Q: How does a nanobody grip a patch where greasy side chains lie among charged ones? The target is a ferredoxin from an unclassified Candidatus Margulisiibacteriota organism.

Target: MNPLDKIKKIQEDAKKRVSEEKLTFPIRIFVGNATCENAAGAESVYNELVKIKDEQKLDQLYIGQTGCSGRCDKEPIVQVFVENRIPTKYCEMTPEKIQKVITDHILNKKIIKEWTL

Starting nanobody: QVQLVESGGGSVQAGGSLRLSCVASGDTDSIYTMGWFRQAPGKEREGVAALITSSGRTYYADSVKGRFTVSLDNAKNTVYLQMNSLKPEDTALYYCAADDWVILLGMNVDAIDYWGQGTQVTVSA

Co-folded model of the target and the binder:
Amino acid sequence: MNPLDKIKKIQEDAKKRVSEEKLTFPIRIFVGNATCENAAGAESVYNELVKIKDEQKLDQLYIGQTGCSGRCDKEPIVQVFVENRIPTKYCEMTPEKIQKVITDHILNKKIIKEWTL
Amino acid sequence: QVQLVESGGGSVQAGGSLRLSCVASGDTDSIYTMGWFRQAPGKEREGVAALITSSGRTYYADSVKGRFTVSLDNAKNTVYLQMNSLKPEDTALYYCAADDWVILLGMNVDAIDYWGQGTQVTVSA
């Protein structure tokens, strides 16, 4: 196996493992990770979400990142998946807003419609 | 329109074991999670253990990990809590809970739809 094939194999194995892991989580939240979203503060939203998960012991929550949505004027975009339901997309997210999403949507079953796409 | 009925509470010496049962009836197809909460005198109700009915995946409070086991018998719509190595601080009224939401232990208890009436567990020193 040449070096390029070896690298591709490693990448495919990692991708498969991530896909299988998120199937075990009933709630999955993805923060956009495009260049535009990072300039709009997506990294701080992601970091706050990880902090909340750890502090509140939300073991049922998977946190991930997604690629560019093409909606830079609405970024950072956060998608919330609950089991097989249609995901809720929140726009213009901030660390303060993601705290509210966790409190209201995740812990009280109340979607914050004012922030959805 | 889900009814939850607990049983199996009682008194036991520290180090002992008890097994709680909770039978769900009614519109049980709408339930995604089932589990157990407890309330000691003068304290707020707290989550103990829960499971997701479709996958069987379980979740536990840190204070009971390794000692308590939650399980489900789908054919009987019954969730169990096996409590081993019981301590006096486990003394509480234990409630069965169920909800159509996929998080149970971290939820605001006021948002949880279905509760049993509770069964007392008393652990003496």

A: It must cover the hydrocarbon while leaving the charges water or a partner. Here the target's P26, I27, V82 and I106 are flanked by E83, R85 and K109. Numbering is sequential along each chain, not an antibody scheme. All structures and binding effects are computed, not measured, and may be mistaken.

Q: What do D to W at position 100 and A to L at 111 do?

A: Predicted affinity is lower. In the parent, the best design so far, D100 forms a salt bridge with target K109, and A111 rests against target N108. Lost charge or added bulk could be responsible, but the mutant has no reliable pose.

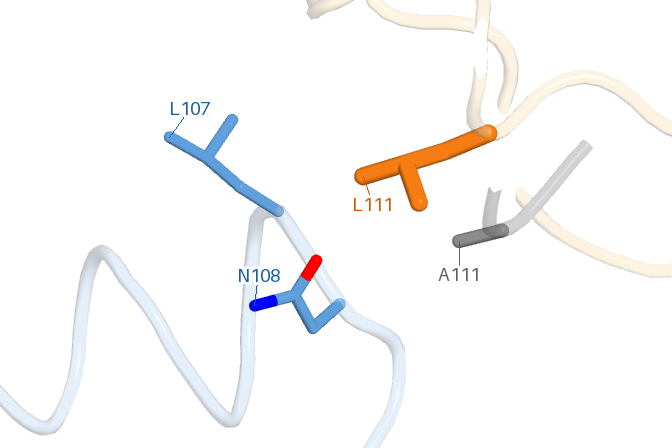
A to L at position 111 near target L107 and N108, with old side chains gray, new ones orange and target residues blue. Only one of the repeated predictions is pictured each time, with dashes for its possible hydrogen bonds; the discussion ignores those that don't recur across predictions.

Q: And D to E at position 99, G to I at 106 and N to D at 108?

A: The modelled interaction gets weaker. The parent's D99 pairs with target K109, its G106 grazes target L107, and its N108 hydrogen-bonds to target L107 and N108. The mutant's placement is uncertain, so what breaks is unclear.

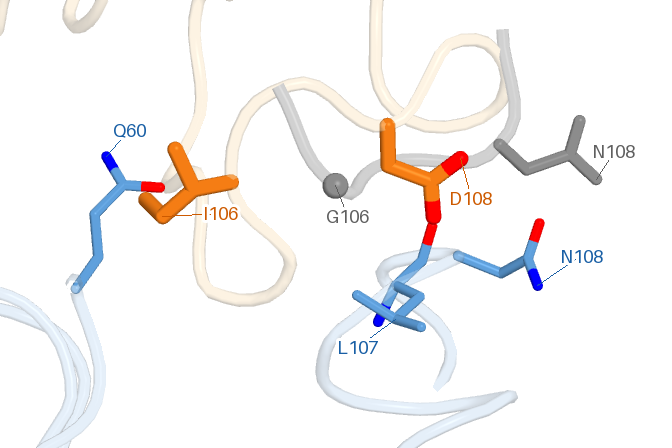
Substitutions at 106 and 108, overlaid on the parent's pose, near target Q60, L107 and N108.

Q: What about Y to I at position 32 with W to D at 101?

A: This mutant underperforms in silico. Binder Y32 only brushes target R85, but W101 lies against target V82, R85, H105, I106 and K109. No dependable pose emerges; aspartate probably suits that largely greasy surface poorly.

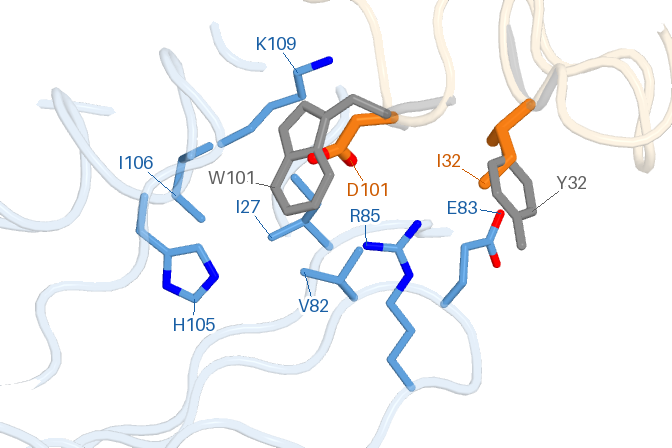
Substitutions at 32 and 101, overlaid on the parent's pose, near target V82, R85 and I106.

Q: Y to V at position 32, W to F at 101 and V to P at 102?

A: Predicted affinity is much higher, and this becomes the parent. Binder V32 now meets target E83. F101 gives up the hydrogen bond to target I106 and the contact with H105, but retains the other neighbors. P102 loses a backbone hydrogen bond to target Q60 and adds V82 to its contacts with P26, I27 and E83. A smaller ring and a stiffer CDR3 loop may fit better, though no substitution is tested alone.

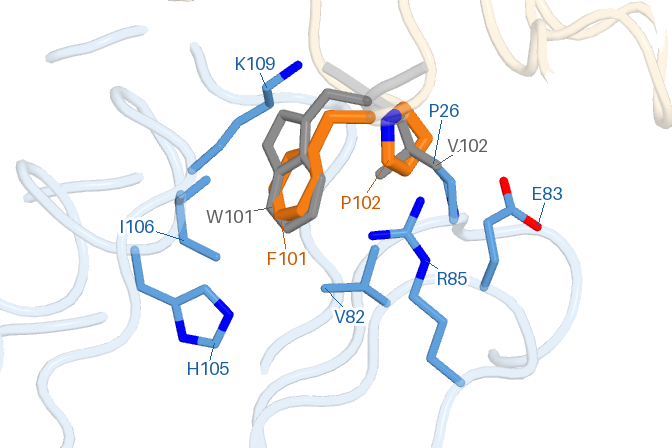
W to F at position 101 and V to P at 102, near target P26, V82 and I106.

Q: P to A at position 102 with I to K at 103?

A: The pair is predicted to be very harmful. The parent's P102 and I103 both cover target I27. Less hydrocarbon and a new charge could spoil that, although the model cannot place the mutant reliably.

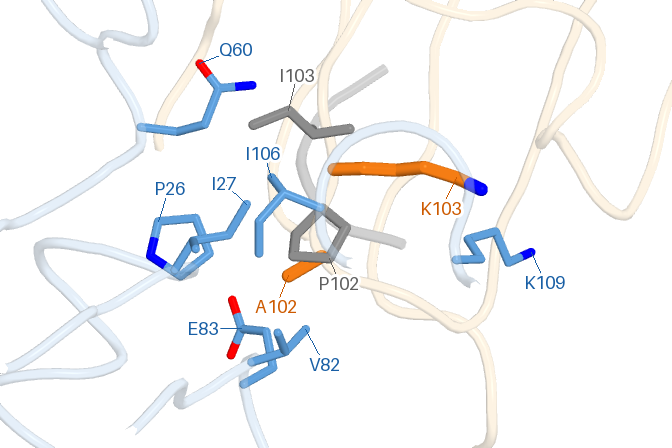
Substitutions at 102 and 103 near target P26, I27 and Q60.

Q: D to Y at position 99, D to W at 100 and M to K at 107?

A: The modelled interaction gets much weaker. All the replaced residues touch target K109. The new pose is unresolved, but removing acids and adding a positive charge beside a lysine is plausibly unfavorable.

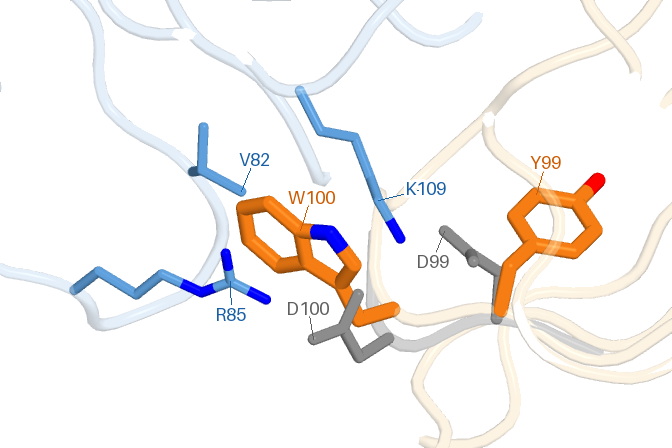
Substitutions at 99 and 100, overlaid on the parent's pose, near target R85 and K109.

Q: I to R at position 103 with N to S at 108?

A: It underperforms badly in silico. Binder R103 still reaches target I27 and Q60, but loses I106 and the backbone hydrogen bond to Q60. Binder S108 preserves the hydrogen bonds but not the packing against target N108, and F101 leaves target R85. Thinner packing may explain the drop.

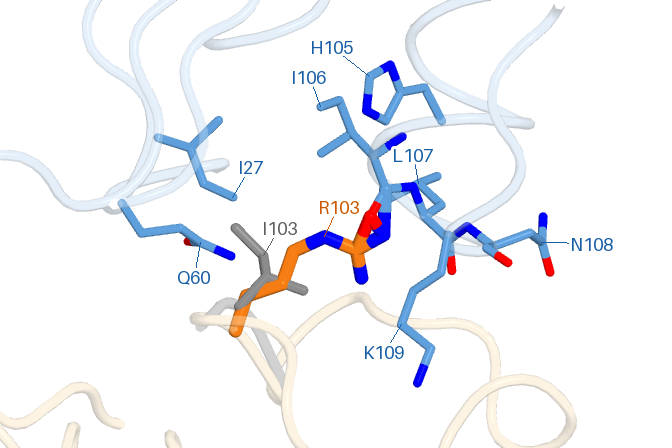
I to R at position 103, with the parent overlaid on the new pose, near target I27, Q60 and I106.

Q: V to H at position 32 with D to Q at 99?

A: Predicted affinity is far lower. The parent's V32 touches target E83, and neutral glutamine cannot replace the salt bridge from D99 to target K109. Without a trustworthy pose, that explanation stays tentative.

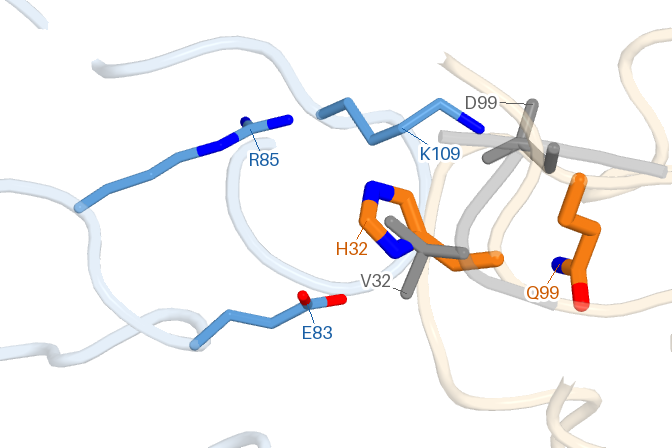
Substitutions at 32 and 99 near target E83, R85 and K109.

Q: L to G at position 104 with G to Q at 106?

A: Together they are predicted to be helpful, and both carry forward. Binder L104 had no stable contact, while G104 skims target Q60. Binder Q106 reaches target L58, and M107 gains target L107. Although F101, P102 and I103 lose contact with target R85, E83 and I27 respectively, the glutamine's reach or glycine's flexibility may compensate.

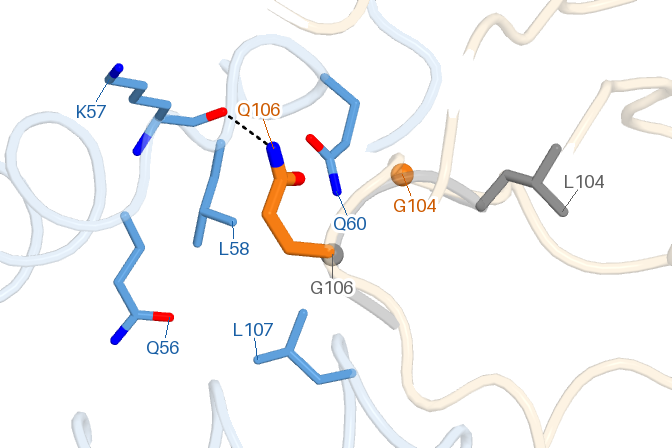
Substitutions at 104 and 106 near target L58, Q60 and L107.

Q: Y to H at position 59 with P to R at 102?

A: The modelled interaction weakens sharply. The parent's Y59 lies on target D59 and Q60, and its P102 on target P26, I27 and V82. Arginine seems ill suited to that nonpolar spot, but no credible pose confirms it.

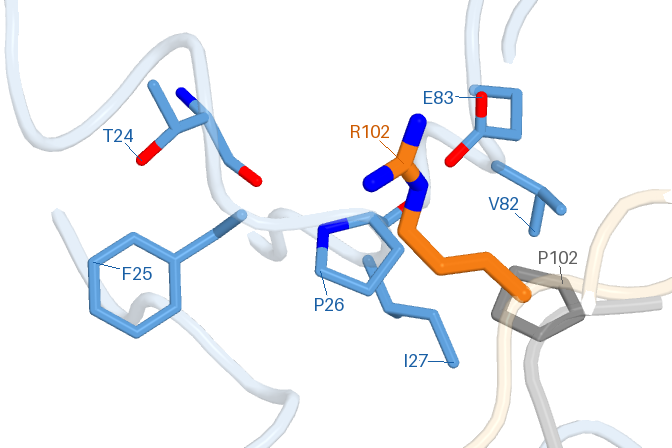
P to R at position 102, overlaid on the parent's pose, near target P26, I27 and V82.

Q: I to F at position 103 with M to I at 107?

A: This mutant outperforms the parent in silico and replaces it. Neither residue at binder position 103 holds a lasting contact, and I107 touches target L107 and K109 more lightly than methionine did. Binder P102 regains target E83, but the contacts do not really explain the gain.

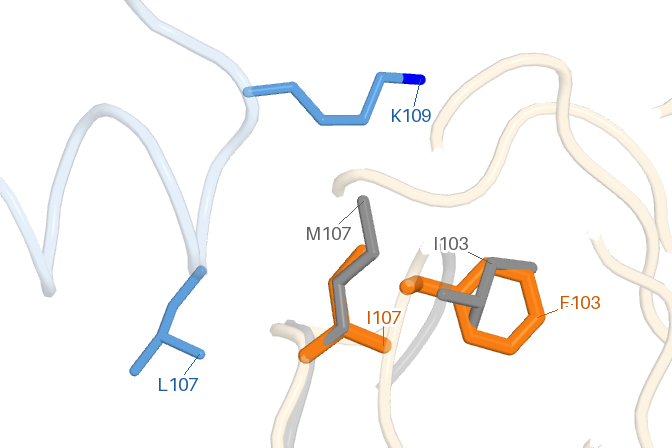
Substitutions at 103 and 107 near target L107 and K109.

Q: D to Y at position 99 with I to V at 107?

A: Predicted affinity falls steeply. Binder Y99 loses the salt bridge to target K109, although D100 forms one and V107 packs there. F103 gains target I27 and L58, but binder V32, I52 and R57 lose contacts with target E83, P26 and T24. The missing aspartate may unsettle the wider interface.

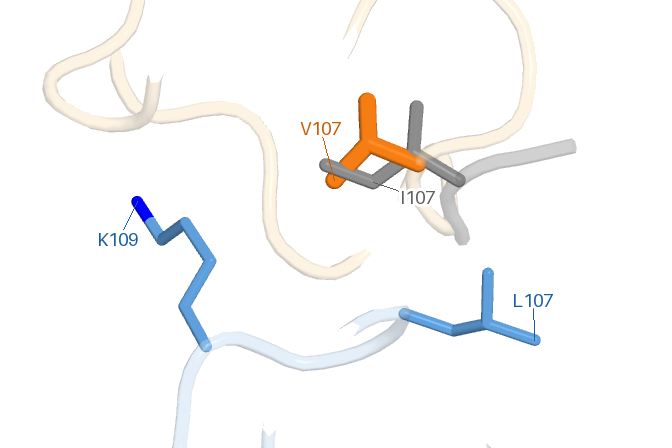
I to V at position 107 near target L107 and K109.

Q: D to N at position 100, P to V at 102 and G to A at 104?

A: These are predicted to be strongly harmful. Binder N100 and V102 keep their predecessors' contacts, and A104 grazes more of the target. Despite new polar links, including binder K65 to target D59, F101 loses target I27 and I106, and binder R57 its hydrogen bond to T24. A change in loop shape may be displacing the ring.

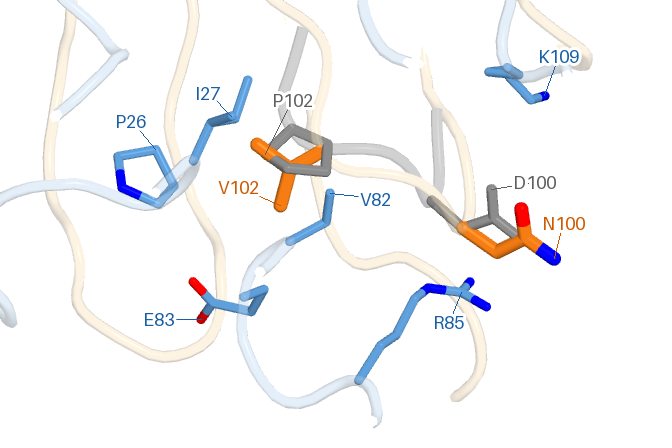
Substitutions at 100 and 102 near target P26, I27, V82 and R85.

Q: F to Y at position 101, N to Y at 108 and A to D at 111?

A: The mutant heavily underperforms in silico. The parent's F101 sits among target I27, V82, I106 and K109, while its N108 and A111 hold the target's 107 to 109 stretch. A buried hydroxyl or crowding could hurt, but the pose is too uncertain to say.

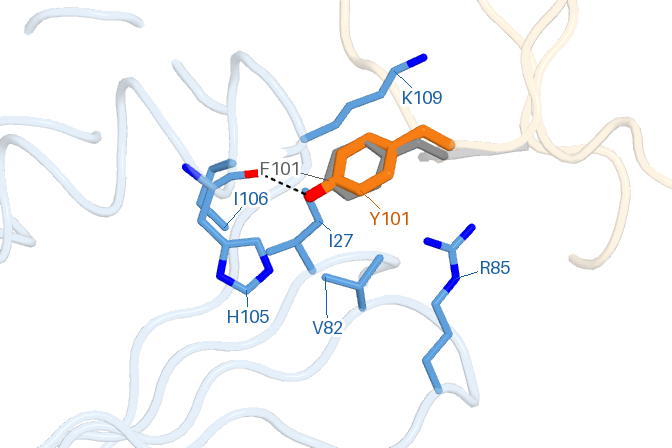
F to Y at position 101 near target I27, V82 and I106.

Q: G to T at position 104 with D to W at 113?

A: The modelled interaction gets weaker. Binder T104 settles against target L58 and Q60, and F103 gains a backbone hydrogen bond to Q60. However, W113 loses the salt bridge to target K109, and binder S54 its hydrogen bond to E83. These losses may outweigh the gains.

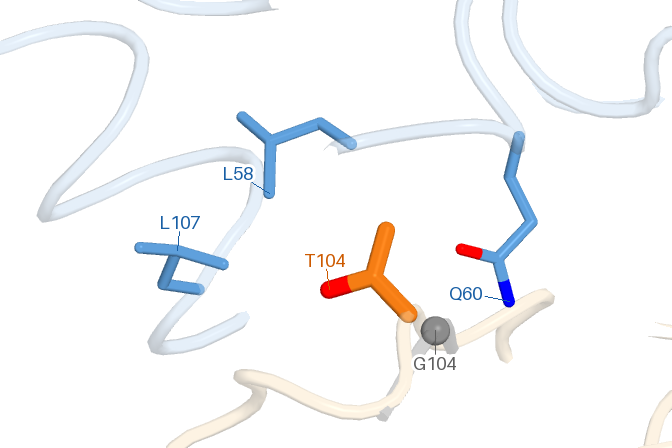
G to T at position 104 near target L58, Q60 and L107.

Q: Which design comes out best?

A: The one carrying V32, F101, P102, F103, G104, Q106 and I107, with a confidently modelled interface and far higher predicted affinity than the start.

Final nanobody: QVQLVESGGGSVQAGGSLRLSCVASGDTDSIVTMGWFRQAPGKEREGVAALITSSGRTYYADSVKGRFTVSLDNAKNTVYLQMNSLKPEDTALYYCAADDFPFGLQINVDAIDYWGQGTQVTVSA

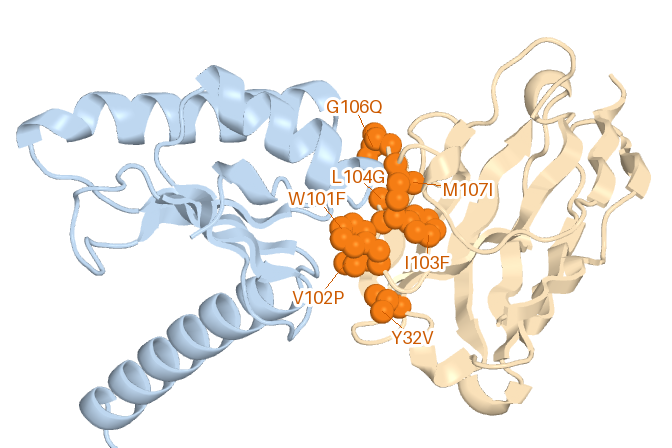
The final complex, with the target pale blue, the binder pale orange and side chains that differ from the start as orange spheres.

Q: What does this target want from a binder?

A: The predictions favor a compact nonpolar core, binder F101 and P102, over target P26, I27, V82 and I106. Around it, they favor binder aspartates at 99 and 113 for target K109, and retention of D100 beside target R85. Binder N108 and a small A111 hold the target's 107 to 109 stretch, while Q106, near a flexible G104, reaches target K57 and L58. Binder S54, R57, Y59 and D62 secure the rim.

They disfavor charges at binder positions 101 to 103, loss of the acids near target K109, and bulk at 111. Substitutions always come in groups here, so each preference is an inference.